Side-chain chemistry at an antibody interface with an addiction module antidote protein

The addiction module antidote protein of Candidatus Erwinia dacicola presents a largely helical site that mixes acidic, hydrophobic and basic side chains. A binder must shield the nonpolar surface from water without leaving the nearby charges buried and unpaired.

The target, possibly one domain of the protein, has the sequence: MTNKFNNQQEIVEYLNLQAESGYHRVLIAAIRTVVRDKGVDPVAREACMTIDEVGSTLSGKTEPSFSAILKITKALRLKLHFTIA

The starting antibody Fv has these variable domains: VH: EVQLQESGPSLVKPSQTLSLTCSVTGDSSSSRVISWIRKFPGNKLEYMGYINKSGYTLYHPSLKSRISITRDTSKNQYYLQLNSVTTEDTATYYCARGFLLYWGQGTSVTVSS VL: DIVLTQSPATLSVTPGDSVSLSCRASQSDDIFVHWYQQKSHESPRLLIKYNTQRESGIPSRFSGSGSGTDFTLSINSVETEDFGMYFCQQVFEIPATFGGGTKLEIK

Structure prediction before any mutation:
């Protein structure tokens, strides 16, 4: 996977765009793309997770815990907030 | 049942600016993303760019120097400008919401002398 | 950019036949595709979203399958109203990209 993001704003816009669907597998795949762009190793360290835990959380082969997703998004220096649809 | 309708001129001369409007009706809530797409003769589709609810825009790299997508939230209208057109910009232009899930009817534009 | 290759370019069938339309992506993993039908003088109509999810109001004879780089739209027992163009679109990478289309026509 090649580097797709030049700054944090592009990451935010990408993730928000992919979240528009309401389909969690699309958002999980989008988070995985961002993590691969940033490097799995530093993200895992910041999230206090092993590389294997990050990989399985974002694999698309299991239903990840919401707690794990929040650890990863925090490690990406992102905050979750809601807007009216 | 959200409806999208593209409008604008059907004929534009080379070197001029193509200006199109997308009018969105139905659901009272604003769409999060409005995209512009064009279909060339020969059925090739090209994603041109989008504008989101906050006004952030993203453009196809090949169009970045010539394209502008804007909006008027009070009218629920979205605008496409494409500067310095050539005959290669002849296409049917569509707007779409929900990241290309729901398309308007399209408007045909010919660029010709 | 992700290139989508649709095959065949043209598929000639008799109503009642079952067909499969192929969309192949130039990259592996993390690809979700939408499938659209476009008849002459109409806008694209969403059939299948995110590889497999049939859009509300789409007949059950349409189904989507595939993952990785290979995606398929299947039409069981083609009806006369089904003739037209079919496009796949990837929504993983921005800008979104489209396949070149498959024309489904009467034999």
């Amino acid at each position: 996977m090649t580097n797709k993001f030049n700054n944090q704003q592009e990451i935010v816009e990408y993730l928000n765009l992919q979240a528009e669907s309401g389909y969690h597998r699309v958002l999980i795949a989008a988070i995985r793309t961002v993590v691969r762009d940033k490097g799995v190793d530093p993200v895992a360290r910041e999230a206090c997770m092993t590389i294997d835990e990050v990989g399985s959380t974002l694999s698309g082969k299991t239903e990840p815990s919401f707690s794990a997703i929040l650890k990863i998004t925090k490690a990406l220096r992102l905050k979750l907030h809601f807007t009216i649809a | 049942e959200v409806q999208l309708q593209e409008s604008g001129p059907s004929l534009v001369k080379p070197s001029q600016t193509l200006s199109l409007t997308c009018s969105v009706t139905g659901d009272s809530s604003s769409s999060r993303v409005i995209s512009w797409i064009r279909k060339f003769p020969g059925n090739k589709l090209e994603y041109m760019g989008y504008i989101n609810k906050s006004g952030y825009t993203l453009y196809h790299p090949s169009l970045k120097s010539r394209i502008s997508i804007t909006r008027d939230t009070s009218k629920n209208q979205y605008y496409l400008q494409l500067n310095s057109v050539t005959t290669e910009d002849t296409a049917t232009y569509y707007c779409a919401r929900g990241f290309l899930l729901y398309w308007g009817q399209g408007t045909s534009v010919t660029v010709s002398s | 950019d992700i290139v989508l290759t649709q095959s065949p370019a043209t598929l000639s069938v008799t109503p009642g036949d079952s067909v499969s339309l192929s969309c192949r992506a130039s990259q592996s993993d993390d690809i979700f595709v939408h499938w659209y039908q476009q008849k002459s003088h109409e806008s694209p109509r969403l059939l299948i979203k995110y590889n497999t999810q049939r859009e509300s109001g789409i007949p059950s004879r349409f189904s989507g399958s595939g993952s990785g780089t290979d995606f398929t739209l299947s039409i069981n027992s083609v009806e006369t109203e089904d003739f037209g163009m079919y496009f796949c679109q990837q929504v993983f990478e921005i800008p979104a990209t489209f396949g070149g289309g498959t024309k489904l026509e009467i034999k």

Residues are numbered sequentially along each chain, without an antibody scheme. Binder residues are called heavy or light, and all others belong to the target. Every structure and outcome here comes from computational prediction, and none from an assay. Each mutant is compared with the parent, the best design up to that point.

At the outset, the heavy chain meets E13, L17 and E20. The light chain covers Y14, Q18 and the surface around V26, and pairs with R32 and R36.

Taken on its own, heavy R32S appears neutral for predicted binding, and the parent stays. The CDR-H1 arginine packs against E20, forms a salt bridge with it and hydrogen-bonds to T83. Serine keeps only a hydrogen bond to E20, while light F92 slips off T33. The ion pair seems dispensable, perhaps because it barely repays the cost of shedding water.

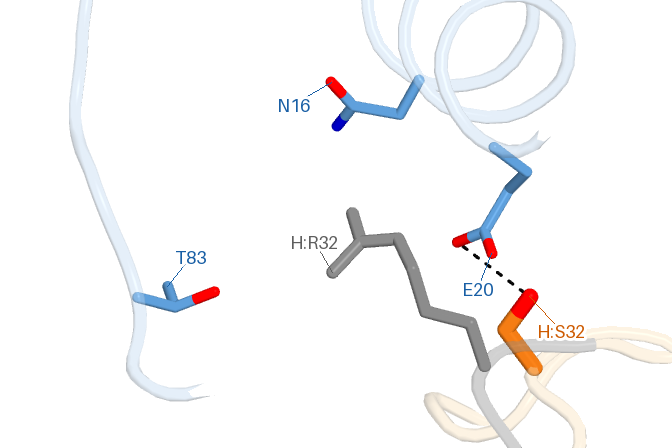
Heavy R32S beside N16, E20 and T83, with the old side chain gray, the new one orange and target residues blue. These views use one predicted model apiece and draw its polar contacts as dashes; the text goes by what most predictions agree on, which may be fewer bonds.

For light F92M, the computation gives tighter binding. In CDR-L3, phenylalanine rests on A29 and T33, with backbone hydrogen bonds to Y14 and Q18. Methionine keeps the bond to Y14 and packs against Q18, V26, A29 and A30. Its flexible chain probably follows this surface more closely than a rigid ring can. This mutant becomes the parent.

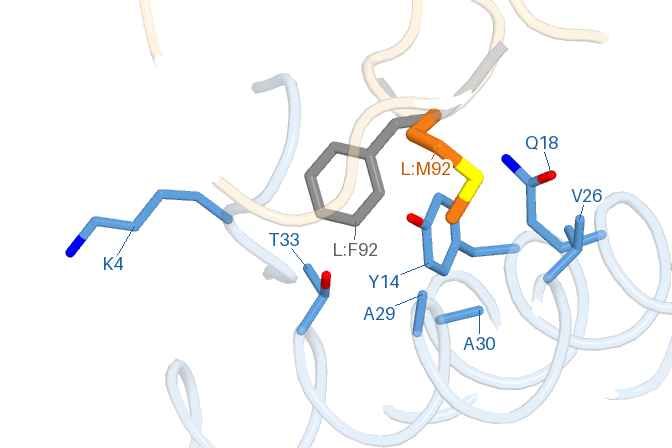
Light F92M with Y14, Q18, V26, A29, A30 and T33.

Predicted affinity for heavy S29W/Y56H with light D30E/Y50L is severely compromised. Heavy W29 finds no steady partner, although heavy H56 hydrogen-bonds to E13. The pose shifts, and light E30 pairs with R25, where aspartate paired with R32 and R36. Light L50 retains V26 but loses S21 and Y23. Keeping a negative charge thus does not guarantee keeping its partners, though no single swap can be blamed.

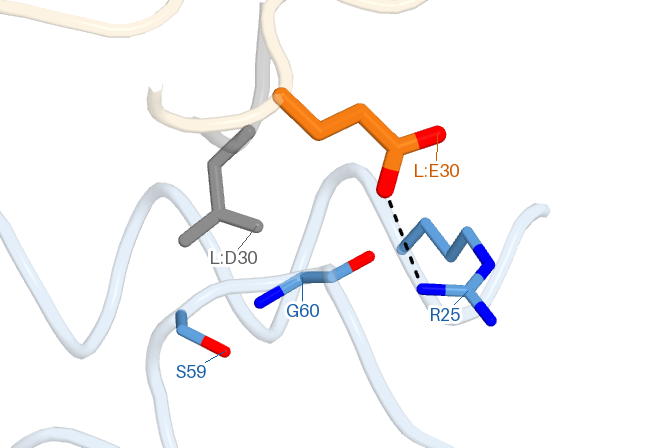
Light D30E near R25, S59 and G60, with the old binder laid onto the new pose.

The change to heavy S29D/S31A/Y56R with light M92F is predicted to hurt binding badly. None of the new heavy side chains holds a steady contact, so position 56 no longer covers E13. Light F92 packs only on A29, and in the shifted pose light V91 loses its backbone bond to Q18. Undoing the earlier gain at light 92 plausibly accounts for part of the loss.

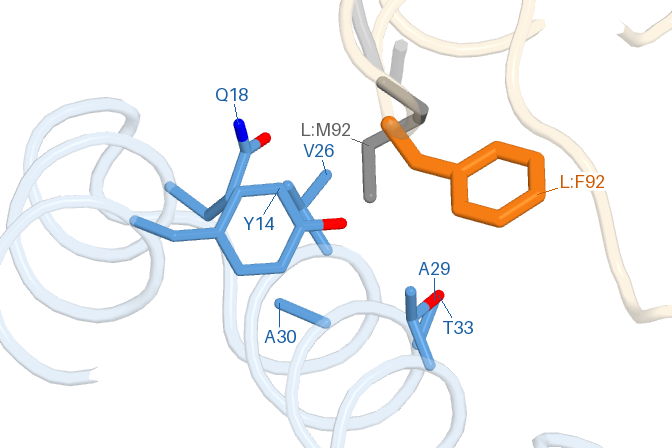
Light M92F with Y14, Q18, V26, A29, A30 and T33.

Taken together, heavy F99M and light D30F/F32Q/M92T appear to disfavor binding strongly in the model. Heavy M99 still covers L17, but light F30 gives up the salt bridges to R32 and R36 and lies against S59, G60 and K61. Light Q32 largely abandons the packing on R25 and V26, and light T92 packs only on A29. The shifted pose adds polar contacts, including a salt bridge from light E93 to R36, which apparently cannot make up the loss.

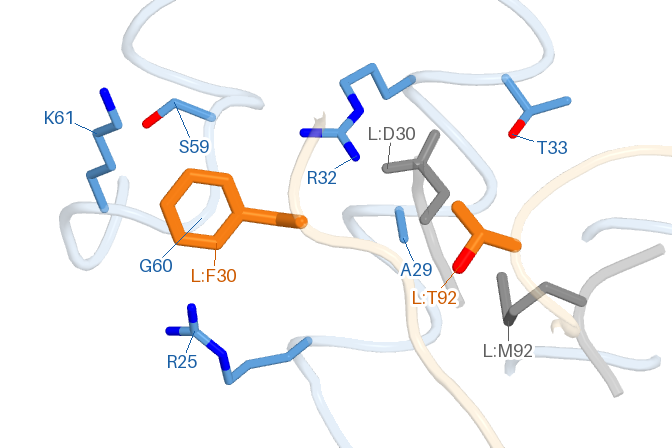
Light M92T/D30F among R25, A29, R32, T33, S59, G60 and K61.

Light P95R is computed to bind more weakly. Neither residue touches the target steadily, yet the neighboring light I94 loses its packing on L17. Proline restricts the backbone, so it may hold CDR-L3 in a useful shape.

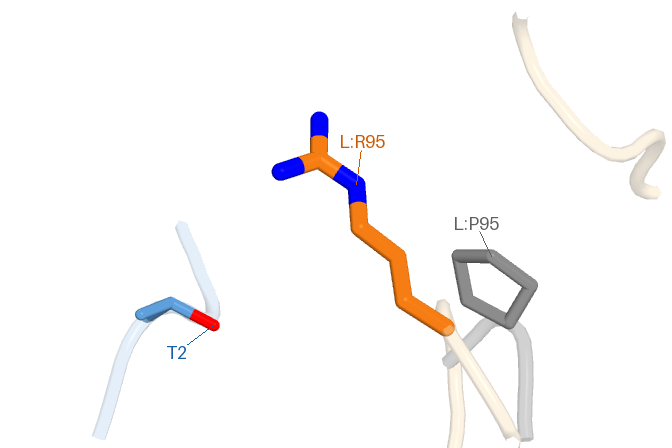
Light P95R with T2.

For heavy V33N/Y56R with light Y50L/E93T, expected affinity is compromised. Heavy N33 stays on L17 and trades packing on E20 for a hydrogen bond, while heavy R56 forms a salt bridge with E13. Light T93 rests against N3, but light L50 loses S21 and light I94 loses Y14. The added polar bonds may be worth less than the packing surrendered.

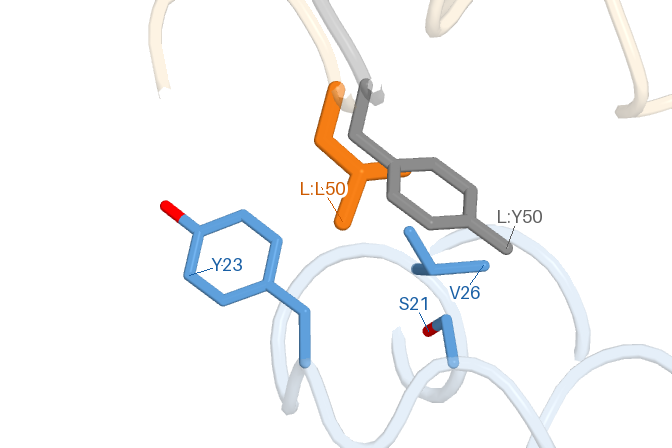
Light Y50L with S21, Y23 and V26.

The light I94R swap is predicted to be neutral for binding, so it is not kept. Isoleucine packs on Y14 and L17. Arginine leaves L17, lies along F5 and Y14, hydrogen-bonds to N3 and the K4 backbone, and pairs with E10. Desolvating the charge and immobilizing a long side chain may cancel the benefit of this richer network.

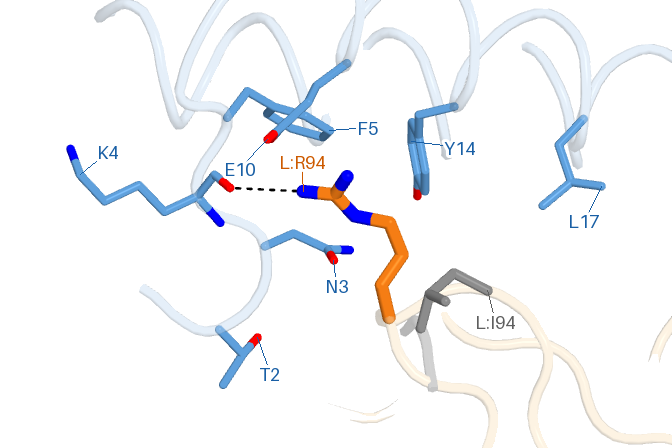
Light I94R with N3, K4, F5, E10, Y14 and L17.

On its own, heavy Y56N appears to disfavor binding in the prediction. The CDR-H2 tyrosine packs against E13, whereas asparagine offers it a hydrogen bond. With no other contact changing, the inference is that covering this glutamate with a broad side chain matters more than bonding to it.

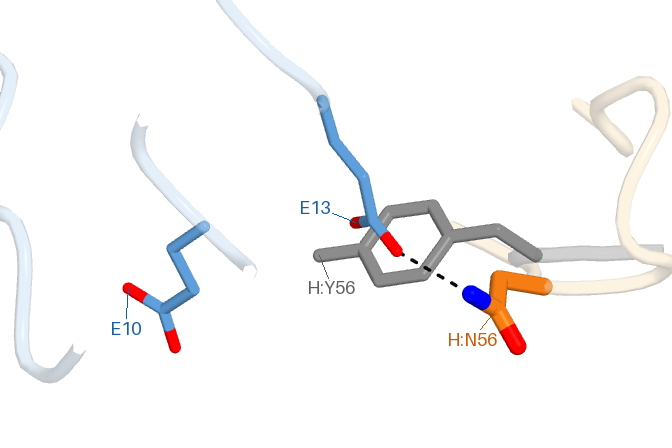
Heavy Y56N beside E10 and E13.

The computation gives much weaker binding for heavy S29A/V33L/Y56N with light F32V. Heavy A29 makes no steady contact, heavy L33 keeps L17 but loses E20, and heavy N56, already unfavorable alone, again bonds to E13. Light V32 touches Y23 in place of R25 and V26. As the pose shifts, light D29 takes over R32, light D30 pairs with K61, and light M92 loses Q18 and A30. The smaller residue at light 32 may help to unseat the light chain.

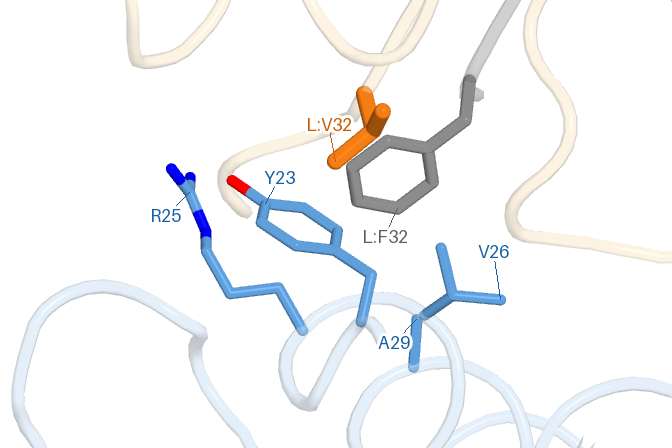
Light F32V with Y23, R25, V26 and A29.

Modelled affinity falls sharply for heavy Y56K with light Q53I/E93T/I94N. Heavy K56 packs on E13 without forming a salt bridge, light I53 gains packing on Y23, and light T93 only grazes N3. Light N94 loses both Y14 and L17. The short amide replaces none of the isoleucine's packing, which is a likely contributor alongside the missing heavy 56 ring.

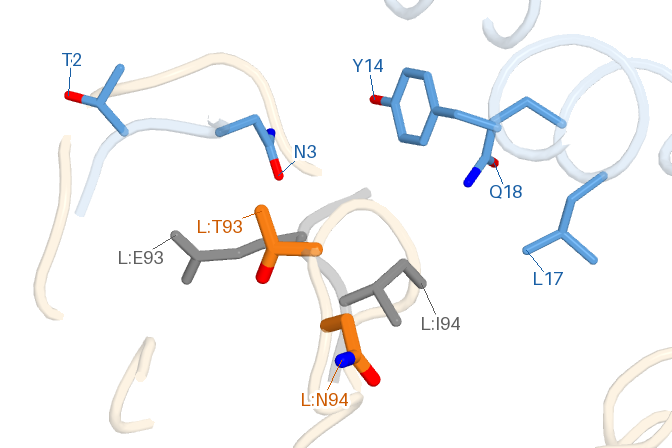
Light I94N/E93T near N3, Y14, L17 and Q18.

The change to heavy N52S with light V91S/E93G/I94R is predicted to help binding. Heavy S52 preserves the hydrogen bond to E13, light S91 preserves the backbone bond to Q18, and light G93 scarcely meets N3. Light R94 again engages N3, K4, F5, E10 and Y14. Nearby in CDR-H2, heavy K53 gains packing on E20, heavy S54 a bond to E13, and heavy Y56 packing on Q9. Since the arginine alone is neutral, the smaller residues may let both loops settle closer, but their shares cannot be separated. All four swaps pass into the new parent.

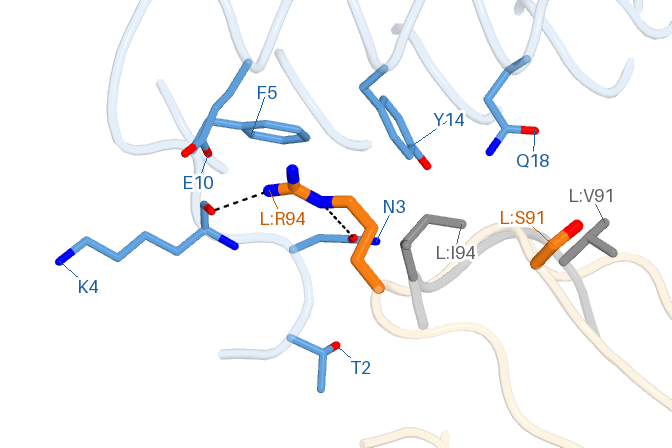
Light I94R/V91S with N3, K4, F5, E10, Y14 and Q18.

As a set, heavy Y56H/F99V and light D29R/F32V appear strongly unfavorable for predicted binding. Heavy H56 keeps E13 but loses Q9, while heavy V99 still meets L17 and also touches E20. Light V32 has no steady contact, and light R29 puts a positive charge beside R36, where aspartate made a salt bridge. Repulsion and lost aromatic packing probably compound each other.

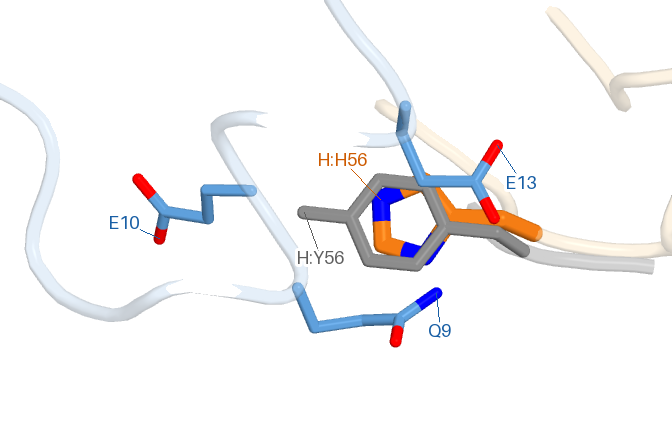
Heavy Y56H beside Q9, E10 and E13.

Computed binding is weaker for heavy K53S. In this parent the lysine both packs against E20 and forms a salt bridge with it, while serine hardly reaches it. New packing of heavy Y56 on E10 does not compensate. Unlike the earlier pairing from heavy R32, this one seems to matter, whether through charge, length or both.

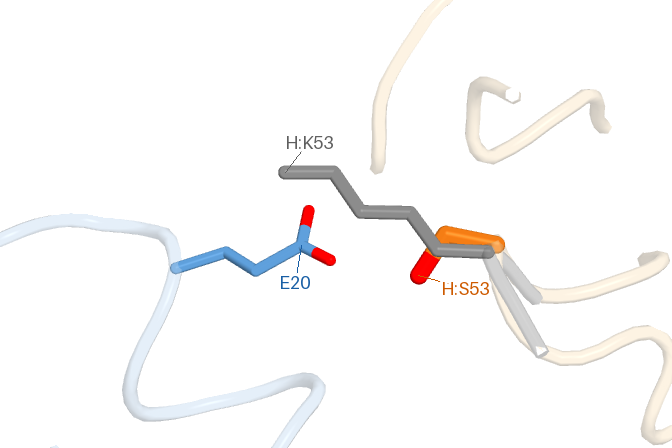
Heavy K53S beside E20.

Predicted affinity is greatly compromised for heavy Y56L with light D29Y/D30N/R94K. Heavy L56 still packs on Q9 and E13. Light Y29 rests on R36 and light N30 hydrogen-bonds to R32 and T33, but the salt bridges from both positions vanish. Light K94 keeps bonds to N3 and K4 while losing F5, E10 and Y14, and heavy K53 loses its packing on E20. Lysine may lack the flat, multiply bonding head that suits arginine to this spot.

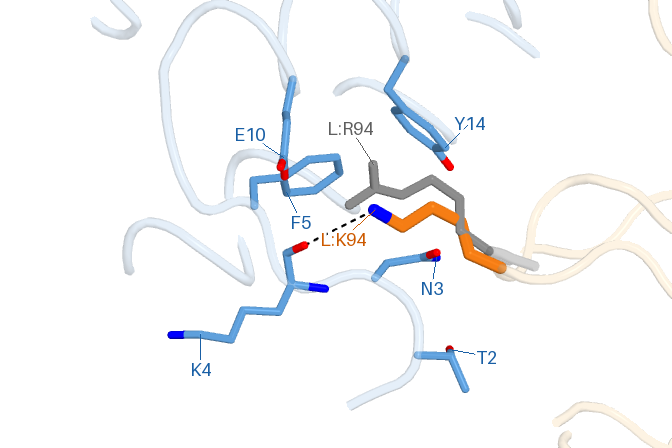
Light R94K with N3, K4, F5, E10 and Y14.

The heavy S54T swap is expected to be neutral for binding and is not retained. Both hydroxyl groups hydrogen-bond to E13, and the extra methyl appears to be tolerated without adding anything.

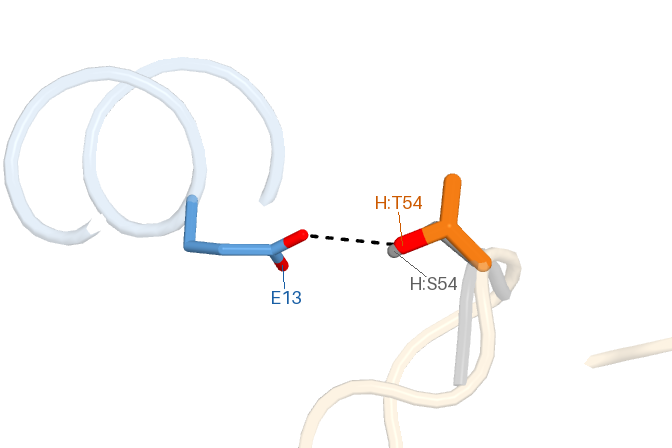
Heavy S54T beside E13.

Taken alone, heavy Y56F appears to leave predicted binding about the same, and the parent keeps its tyrosine. Phenylalanine stays on E13 and exchanges Q9 for E10. Set beside the asparagine result, this suggests that the ring does the work and its hydroxyl is optional.

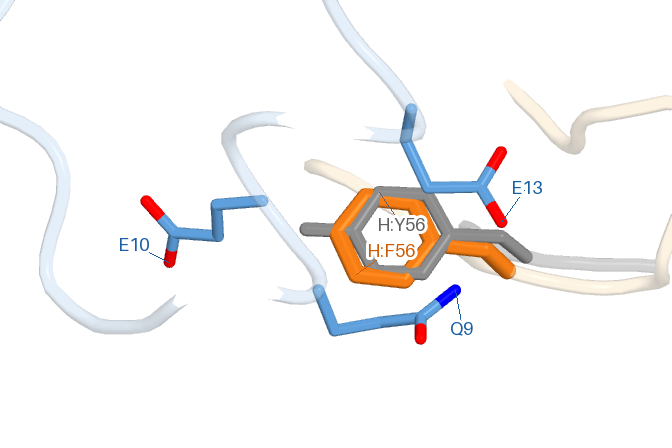
Heavy Y56F beside Q9, E10 and E13.

For heavy S52N/F99L with light F32L/S91D, the computation gives weaker binding. Heavy N52 still bonds to E13, heavy L99 still covers L17, and light D91 keeps the backbone bond to Q18. However, light L32 only brushes the surface that phenylalanine packed against, and heavy S54 loses its bond to E13. That bond also arrived with the set containing heavy S52, hinting that a small residue there makes room for it.

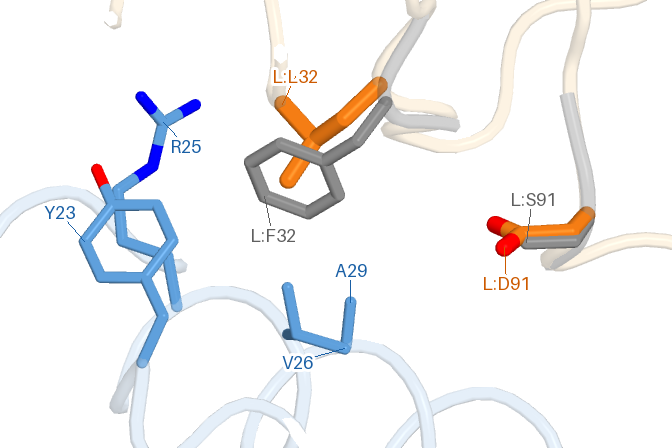
Light F32L/S91D with Y23, R25, V26 and A29.

The best design therefore carries heavy N52S and light V91S/F92M/E93G/I94R. Its interface is modelled with confidence, and it is predicted to bind far better than the start.

Its sequence is: VH: EVQLQESGPSLVKPSQTLSLTCSVTGDSSSSRVISWIRKFPGNKLEYMGYISKSGYTLYHPSLKSRISITRDTSKNQYYLQLNSVTTEDTATYYCARGFLLYWGQGTSVTVSS VL: DIVLTQSPATLSVTPGDSVSLSCRASQSDDIFVHWYQQKSHESPRLLIKYNTQRESGIPSRFSGSGSGTDFTLSINSVETEDFGMYFCQQSMGRPATFGGGTKLEIK

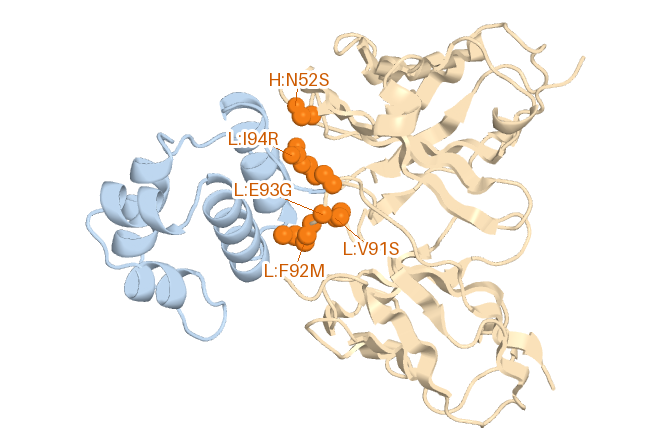
The final complex, with the target pale blue, the binder pale orange and side chains that differ from the start as orange spheres.

For this target, the predictions favor flexible hydrophobic packing from methionine at light 92, an aromatic ring at heavy 56 over E13, lysine at heavy 53 against E20, and proline at light 95. Single swaps support each of these choices. Hydroxyls at heavy 52 and 54 bond to E13, while heavy V33, Y50 and F99 cover L17. Arginine at light 94 reaches E10 and the target's N-terminal loop, but brings a predicted gain only in company with small residues at heavy 52 and light 91 and 93.

On the less direct evidence of combined swaps, the predictions also favor aspartates at light 29 and 30 facing R32 and R36, and aromatic rings at light 32 and 50 around V26. They argue against positive charge beside R36, against shrinking those rings, and against trading broad packing for a short polar side chain merely to gain a hydrogen bond.